Shaping a nanobody against an Ascovirus MoaF-like protein

A phenylalanine on one strand of the target offers its ring to several side chains of the starting nanobody. Around it lie more aromatic residues, a loop bearing a threonine and an aspartate, and an acidic stretch of strand. The target is a MoaF-like domain-containing protein from Ascovirus.

Target sequence: MTSSIKYPLKSATIQYSTDTFFNLKRVNFNHITINGFCNGKAYTETVQFSYKAISESVFMLWWYEYKTARTVTSVHDITNKRSYVNIFDRNSSVLYHLEGRIDEMDVSYEN

Starting nanobody: EVQLVESGGGLVQPGGSLRLSCTTSTSGFRIYYMGWYRQAPGKQRELVASINRSLRTEYADSMKGRFTISRDNARNTVFLEMNNLTTEDTAVYYCNAVAQDSSGRFSRYWGQGTQVTVSS

Computed backbone of the complex, before any changes:
């Protein structure tokens, strides 16, 4: 049963392109700090996030970023070290579809 | 702060080789991403090659395997081996680094550039 499986990463660094990469750090059970680098600009924001386990190793995460005005839905495939993200940028009204690799991860095992 | 020190540029004949290096010095930062860009007269700056801390590389399509990027994480140094150079490779080559602090926050830094001139 996948509904009781918790998202396992304490931190992750993900690269989508040469100029687009993100570091996510877990703050608590429903907050992450996002450190992004996109289009030559860096930003940081702590957001409330939600997640759903699709399987033991595949998780869908979603959140809103107030500083960047972005709605984010991301899939993390932990075993294959891949990330698939949809980003709607309210300022530009553009929906981005990106695929990337999880380069660095720190796993948290709960007792 | 992050500082970048470039070396290895110069004058070389067509068919020759050069090795560029760029060393970062930093306090309190990890260097996530290092790369080389170049800018020829009258042209826009373009990516040549990049390498992240996990040693995953990218090359601009036009470099066709003549150039090799490598990285020494212990010394925060990136290298660009340039082989079989042609006059089309004449440009100023810029080192680029993207650093992370302990919180994971990114910042971007550029070197001063080093001239590579390929002529007979």
């Amino acid at each position: 049963m996948t509904s009781s499986i918790k998202y396992p990463l304490k931190s992750a660094t993900i690269q989508y392109s040469t100029d687009t990469f993100f570091n996510l750090k877990r703050v608590n059970f429903n907050h992450i700090t996002i450190n992004g680098f996109c289009n030559g600009k860096a930003y940081t924001e702590t957001v409330q996030f939600s997640y759903k386990a699709i399987s033991e190793s595949v998780f869908m995460l979603w959140w809103y970023e107030y500083k960047t005005a972005r709605t984010v839905t991301s899939v993390h495939d932990i075993t294959n070290k891949r990330s698939y993200v949809n980003i709607f940028d309210r300022n530009s009204s553009v929906l981005y579809h990106l695929e990337g690799r999880i380069d660095e991860m720190d796993v948290s095992y709960e007792n | 702060e992050v500082q970048l020190v470039e070396s290895g540029g110069g004058l070389v004949q067509p068919g020759g080789s050069l090795r560029l290096s760029c060393t970062t010095s930093t306090s309190g930062f990890r260097i996530y991403y290092m790369g080389w860009y170049r800018q020829a007269p009258g042209k826009q700056r373009e990516l040549v090659a990049s390498i992240n801390r996990s040693l995953r590389t990218e090359y601009a399509d036009s470099m066709k395997g003549r150039f090799t990027i490598s990285r020494d994480n212990a010394r925060n140094t990136v290298f660009l081996e340039m082989n079989n150079l042609t006059t089309e490779d004449t440009a100023v080559y810029y080192c680029n680094a993207v650093a992370q602090d302990s919180s994971g926050r990114f910042s971007r830094y550029w070197g001063q550039g080093t001239q590579v001139t390929v002529s007979s």

Residues are numbered sequentially along each chain, without an antibody numbering scheme. All structures and outcomes here come from computation, not from measurement. Each round mutates the reference, meaning the best nanobody so far.

Round 1. In CDR2, R53 forms a salt bridge with target E104. What does R53K do?

Prediction: The mutation is expected to weaken binding. Lysine keeps the bridge, while binder S103 loses its backbone hydrogen bond to target N35. The local contacts do not explain the preference for arginine.

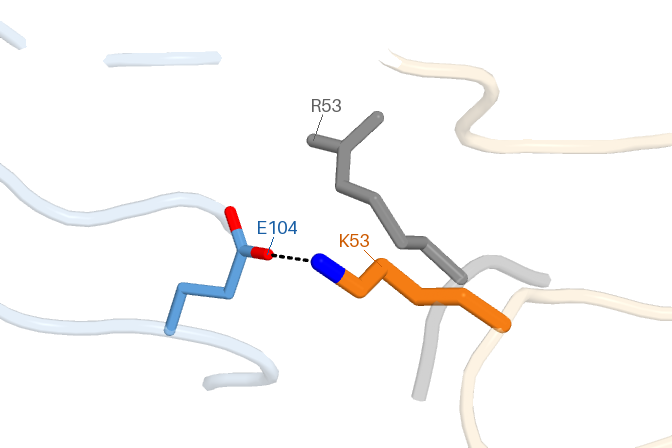
R53K beside target E104, with the old side chain in gray, the new one in orange and target residues in blue. These views use one predicted model apiece and draw its polar contacts as dashes; the text counts only contacts that most of the models share.

Round 2. R108 in CDR3 pairs with target D19 and rests against target F37. How does R108Y fare?

Prediction: It is predicted to be severely damaging. Tyrosine still meets F37, but the D19 salt bridge disappears, as does the one between binder R56 and target D103. A neutral ring probably cannot replace the positive charge.

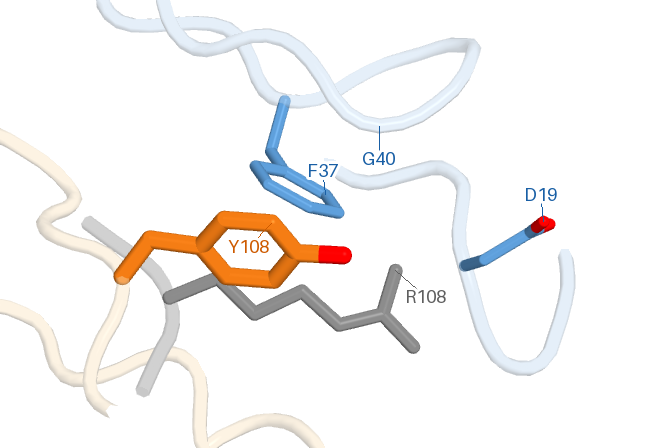
R108Y with target D19, F37 and G40.

Round 3. F106 in CDR3 nestles among target F21, F22, N23, N35 and F37. What follows from F106V?

Prediction: Modelled binding weakens sharply, and the nanobody can no longer be placed reliably. Valine is likely too short to cover this aromatic patch.

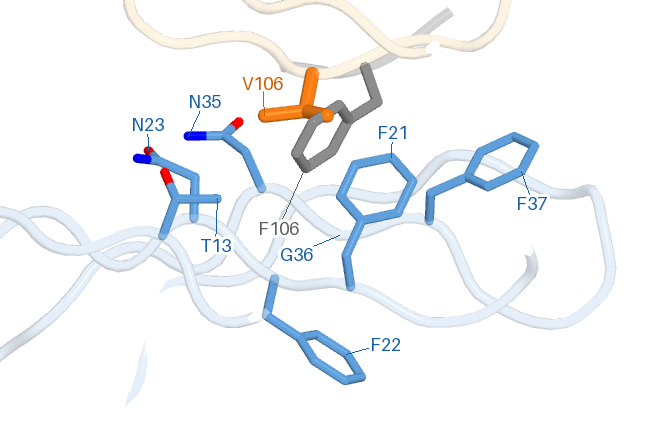
F106V with target residues including F21, F22 and F37.

Round 4. E58 in CDR2 lies against target T18. What is the effect of E58I?

Prediction: It is predicted to strengthen binding, and I58 enters the reference. Isoleucine keeps the T18 contact, and binder S54 gains a hydrogen bond to the backbone of target D103. A nonpolar side chain may suit the threonine's methyl group better than a carboxylate does.

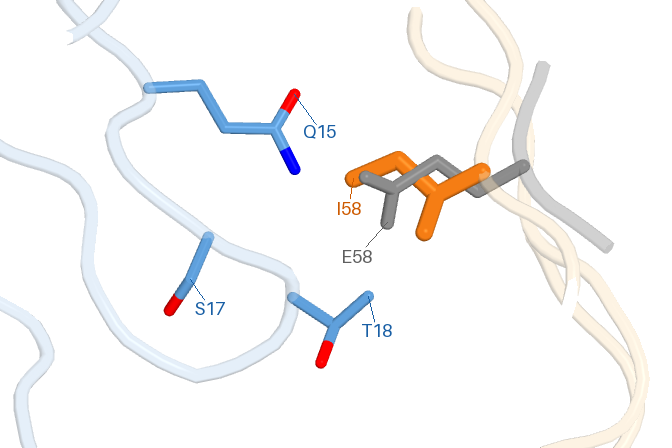
E58I with target Q15, S17 and T18.

Round 5. R30 in CDR1 makes a salt bridge to target E104, and binder F106 covers the aromatic patch. What happens with R30P and F106V together?

Prediction: The pair is predicted to be highly damaging, and no dependable binding arrangement emerges. F106V did this alone, so the proline's effect cannot be judged.

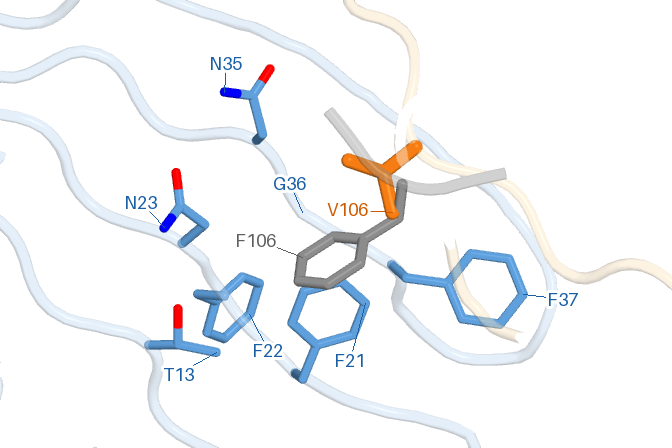
F106V, one of the paired mutations, with target F21, N23, N35 and F37.

Round 6. The reference's I58 touches target T18. What does I58K bring?

Prediction: Weaker binding is expected. Lysine retains T18 and adds a salt bridge to target D19, but binder L47 leaves T18 and binder N52 loses its hydrogen bonds to target Q15 and D103. The new charge pair apparently does not repay that disturbance.

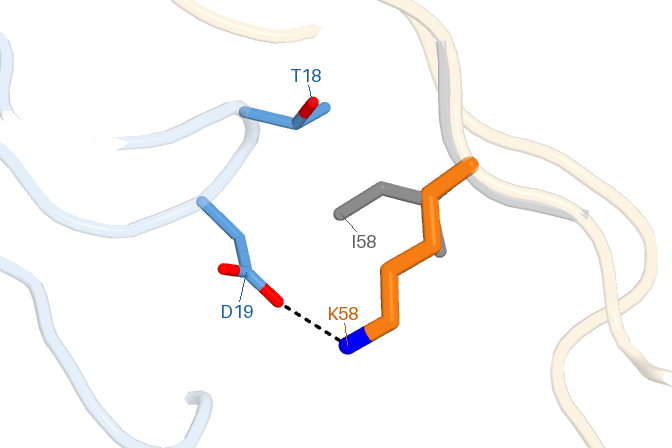
I58K with target T18 and D19, the old binder overlaid on the new pose.

Round 7. Binder F106 contacts target F21, F37 and their neighbours. How is F106H received?

Prediction: A large loss in binding is predicted, with no trustworthy placement of the nanobody. Histidine is smaller and more polar than phenylalanine, which suggests that a ring alone is insufficient and that hydrophobic surface matters.

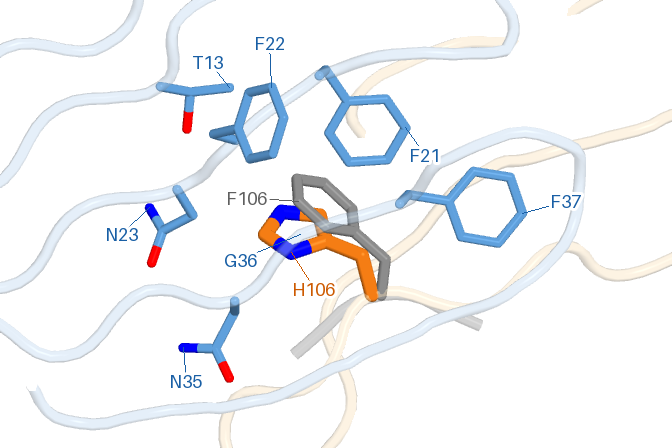
F106H with target residues including F21, N35 and F37.

Round 8. S103 in CDR3 hydrogen bonds through its backbone to target N35. What does S103D change?

Prediction: The mutation is predicted to be tolerated, with no clear gain, so the reference keeps serine. Aspartate makes the same bond, presumably because a backbone interaction depends little on the side chain.

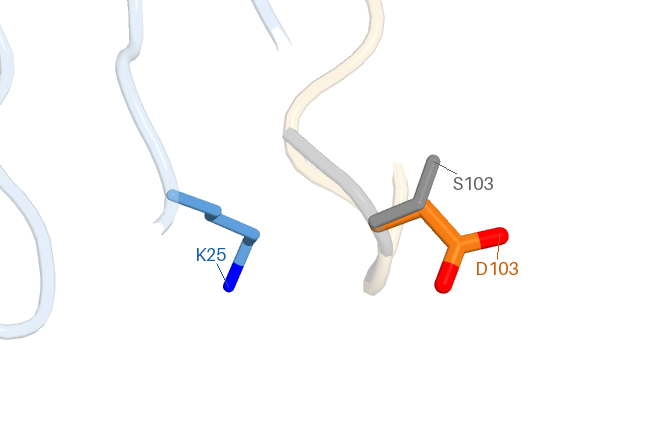
Binder mutation S103D with target K25.

Round 9. Y33 in CDR1 now leans on target T18, while binder F106 occupies the aromatic patch. What comes of combining Y33L and F106V?

Prediction: Together they are expected to weaken binding greatly. L33 meets target Q15, and V106 touches target N35, G36 and F37 but misses F21, F22 and N23. Given round 3, valine could account for the loss; this pair does not isolate leucine's effect.

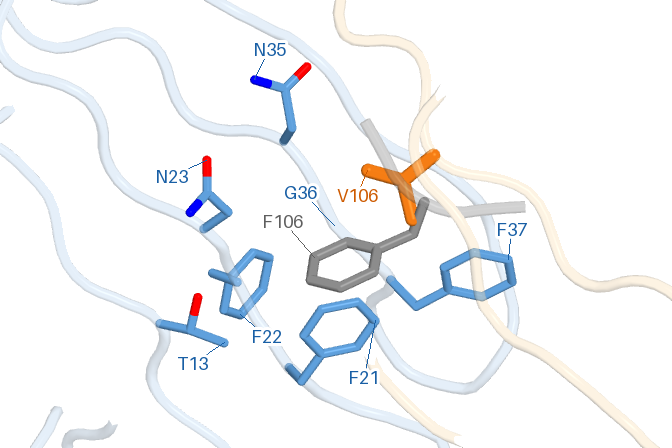
F106V with target F21, F22, N23, N35, G36 and F37.

Round 10. In the reference, R105 of CDR3 donates a hydrogen bond to target T44. Where does R105E lead?

Prediction: The charge reversal is predicted to be damaging. Glutamate only grazes target N35 and T44, probably because it lacks arginine's reach and hydrogen bond donors.

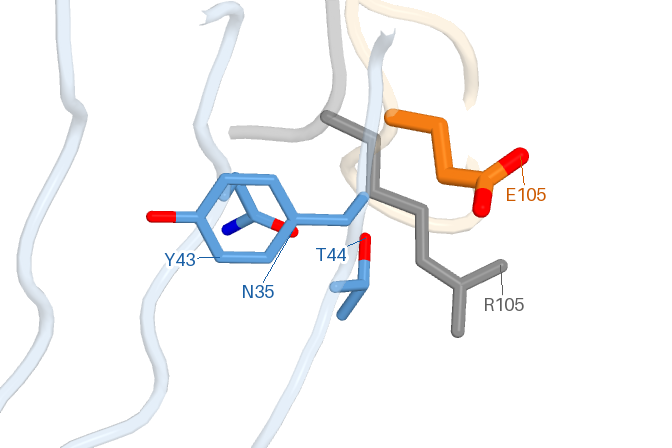
R105E with target N35, Y43 and T44.

Round 11. Binder Y33 still rests on target T18. What does Y33L do alone?

Prediction: It is predicted to be advantageous, and L33 joins I58 in the reference. Leucine holds the T18 contact, and binder Y32 gains one with target E104. The smaller side chain may let CDR1 settle more closely. This also points to F106V as the liability in round 9.

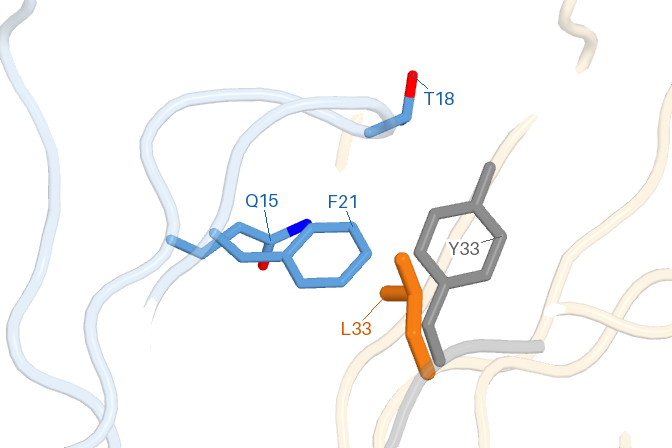
Y33L with target Q15, T18 and F21.

Round 12. Binder L33 touches target T18, and binder I58 now spans target S17 and T18. How do L33V and I58D fare together?

Prediction: Computed binding falls steeply. V33 contacts target F21 and D58 hydrogen bonds to T18, while binder L47 loses T18 and binder N52 loses its bond to target D103. Placing a carboxylate near target D19 may be costly, but the two mutations' effects cannot be separated.

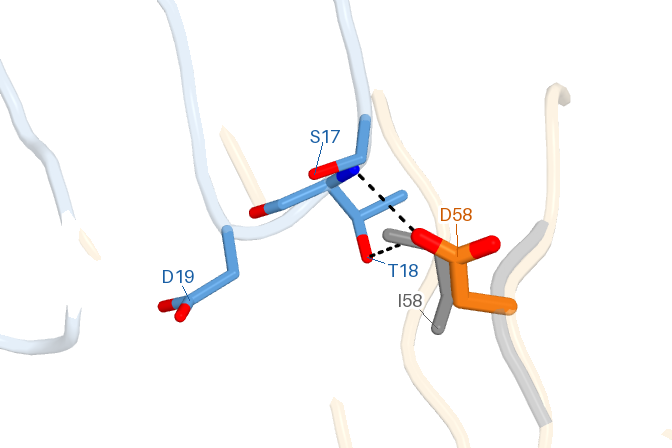
I58D with target S17, T18 and D19, the old binder overlaid on the new pose.

Round 13. Binder R108 bridges to target D19, lies on target F37 and hydrogen bonds to the backbone of target T18. What results from R108H?

Prediction: It is predicted to be very damaging. Of those contacts, histidine keeps only F37. As with tyrosine, the likely problem is the absence of a long, positively charged side chain that reaches D19.

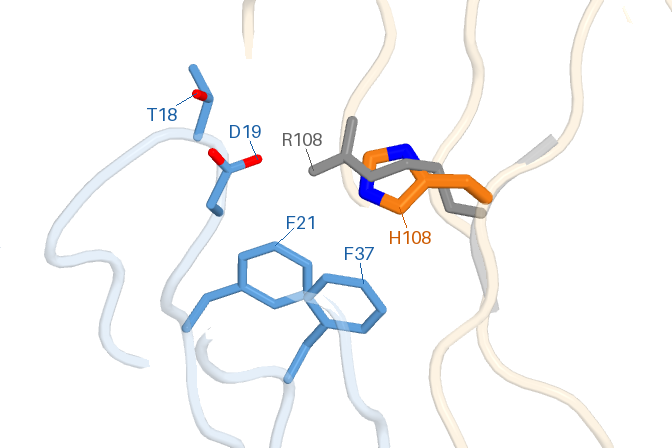
R108H with target T18, D19, F21 and F37.

Round 14. Binder F106 covers target F21 through N23 and N35 through F37. What about F106P?

Prediction: Binding is expected to weaken, though the drop is milder than those with valine or histidine on earlier references. Proline keeps target F21, N35, G36 and F37 but gives up F22 and N23. Its compact nonpolar ring seems to fill only part of the space.

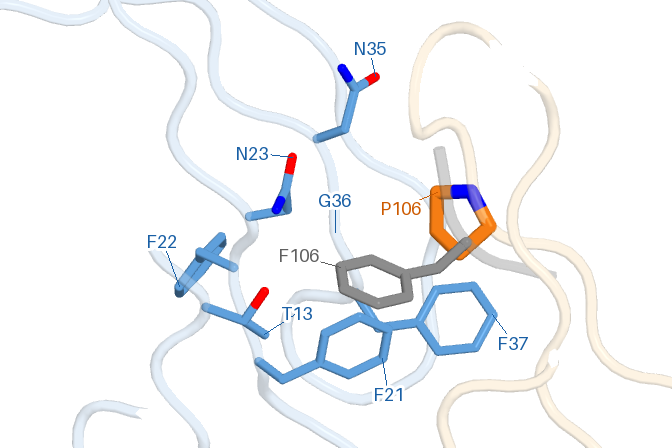
F106P with target residues including F21, F22, N23 and F37.

Round 15. S54 in CDR2 touches target D103 and hydrogen bonds to its backbone, while A99 in CDR3 has no lasting target contact. What do S54G and A99L do together?

Prediction: The pair is predicted to strengthen binding, and both pass into the reference. Neither new residue consistently touches the target, but binder L33 gains target Q15 and F21, and binder Y32 presses against target D103. An indirect change in loop shape is plausible, though neither mutation can be credited alone.

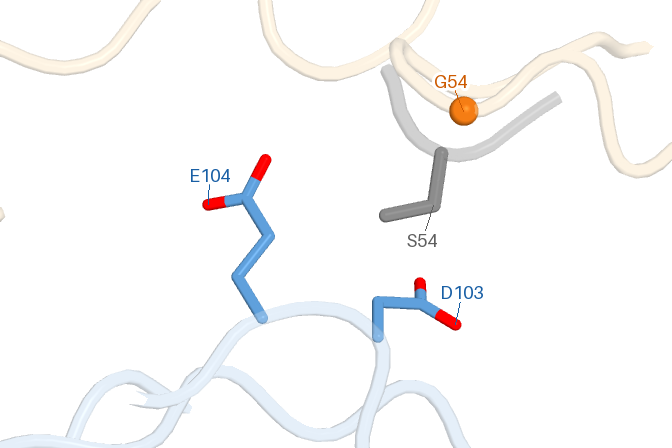
S54G with target D103 and E104.

Round 16. Binder L33 now sits against target Q15 and F21. What difference does L33F make?

Prediction: Modelled binding is essentially unchanged, and leucine stays. Phenylalanine keeps both contacts and adds target T18, to which binder Y37 also forms a hydrogen bond. There appears to be room for a ring, but the extra contacts bring no clear benefit.

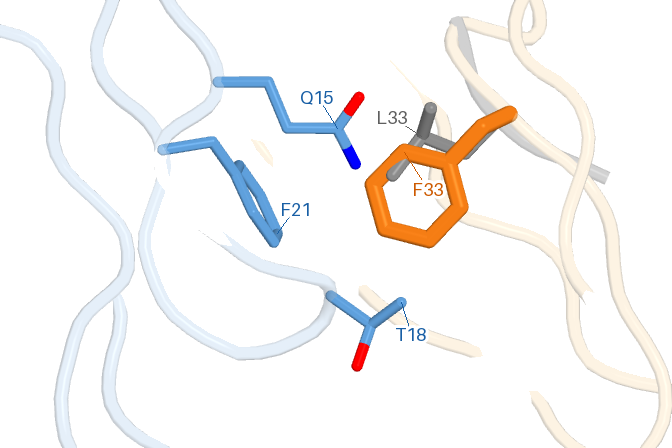
L33F with target Q15, T18 and F21.

Round 17. Binder I58 lies against target T18. How does I58Q compare?

Prediction: It is predicted to be damaging, so isoleucine remains. Glutamine hydrogen bonds to the side chain and backbone of T18, while binder R108 loses its own bond to that backbone. The new bonds may merely replace others, including those to water.

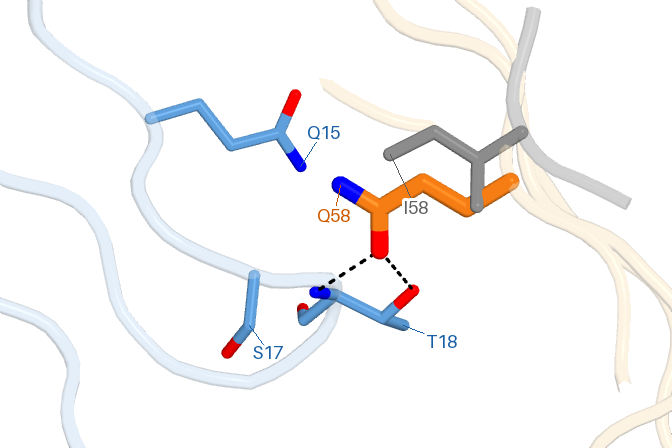
I58Q with target Q15, S17 and T18.

The best design is the reference from round 15, carrying Y33L, S54G, E58I and A99L. It is predicted to bind far better than the starting nanobody, and its interface is modelled with confidence.

Final nanobody: EVQLVESGGGLVQPGGSLRLSCTTSTSGFRIYLMGWYRQAPGKQRELVASINRGLRTIYADSMKGRFTISRDNARNTVFLEMNNLTTEDTAVYYCNAVLQDSSGRFSRYWGQGTQVTVSS

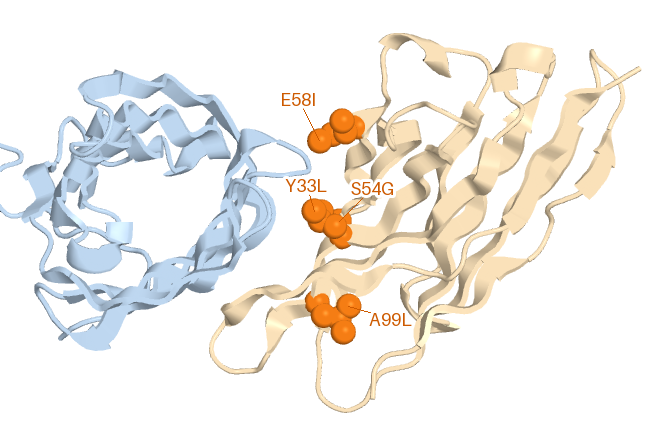
The whole final complex, with the target in pale blue, the binder in pale orange and side chains that differ from the start as orange spheres.

Against this target, the predictions favor a CDR3 with phenylalanine at 106, covering the patch around target F21 and F37, and arginine at 108, reaching target D19. Along the acidic strand, the favored design pairs R30 and R53 with target E104 and R56 with target D103, which also takes hydrogen bonds from binder Y32 and N52. Arginine is preferred to lysine at binder position 53 and to glutamate at 105.

They also favor nonpolar side chains nearby: isoleucine at 58 against target T18, and leucine or phenylalanine at 33 against target Q15 and F21. Binder G54 and L99 are favored as a pair, and binder position 103 accepts serine or aspartate. The changes to avoid, on these predictions, are shrinking the side chain at 106, removing the positive charge at 108, and putting a charged or polar residue at 58, even one that adds a salt bridge or hydrogen bond.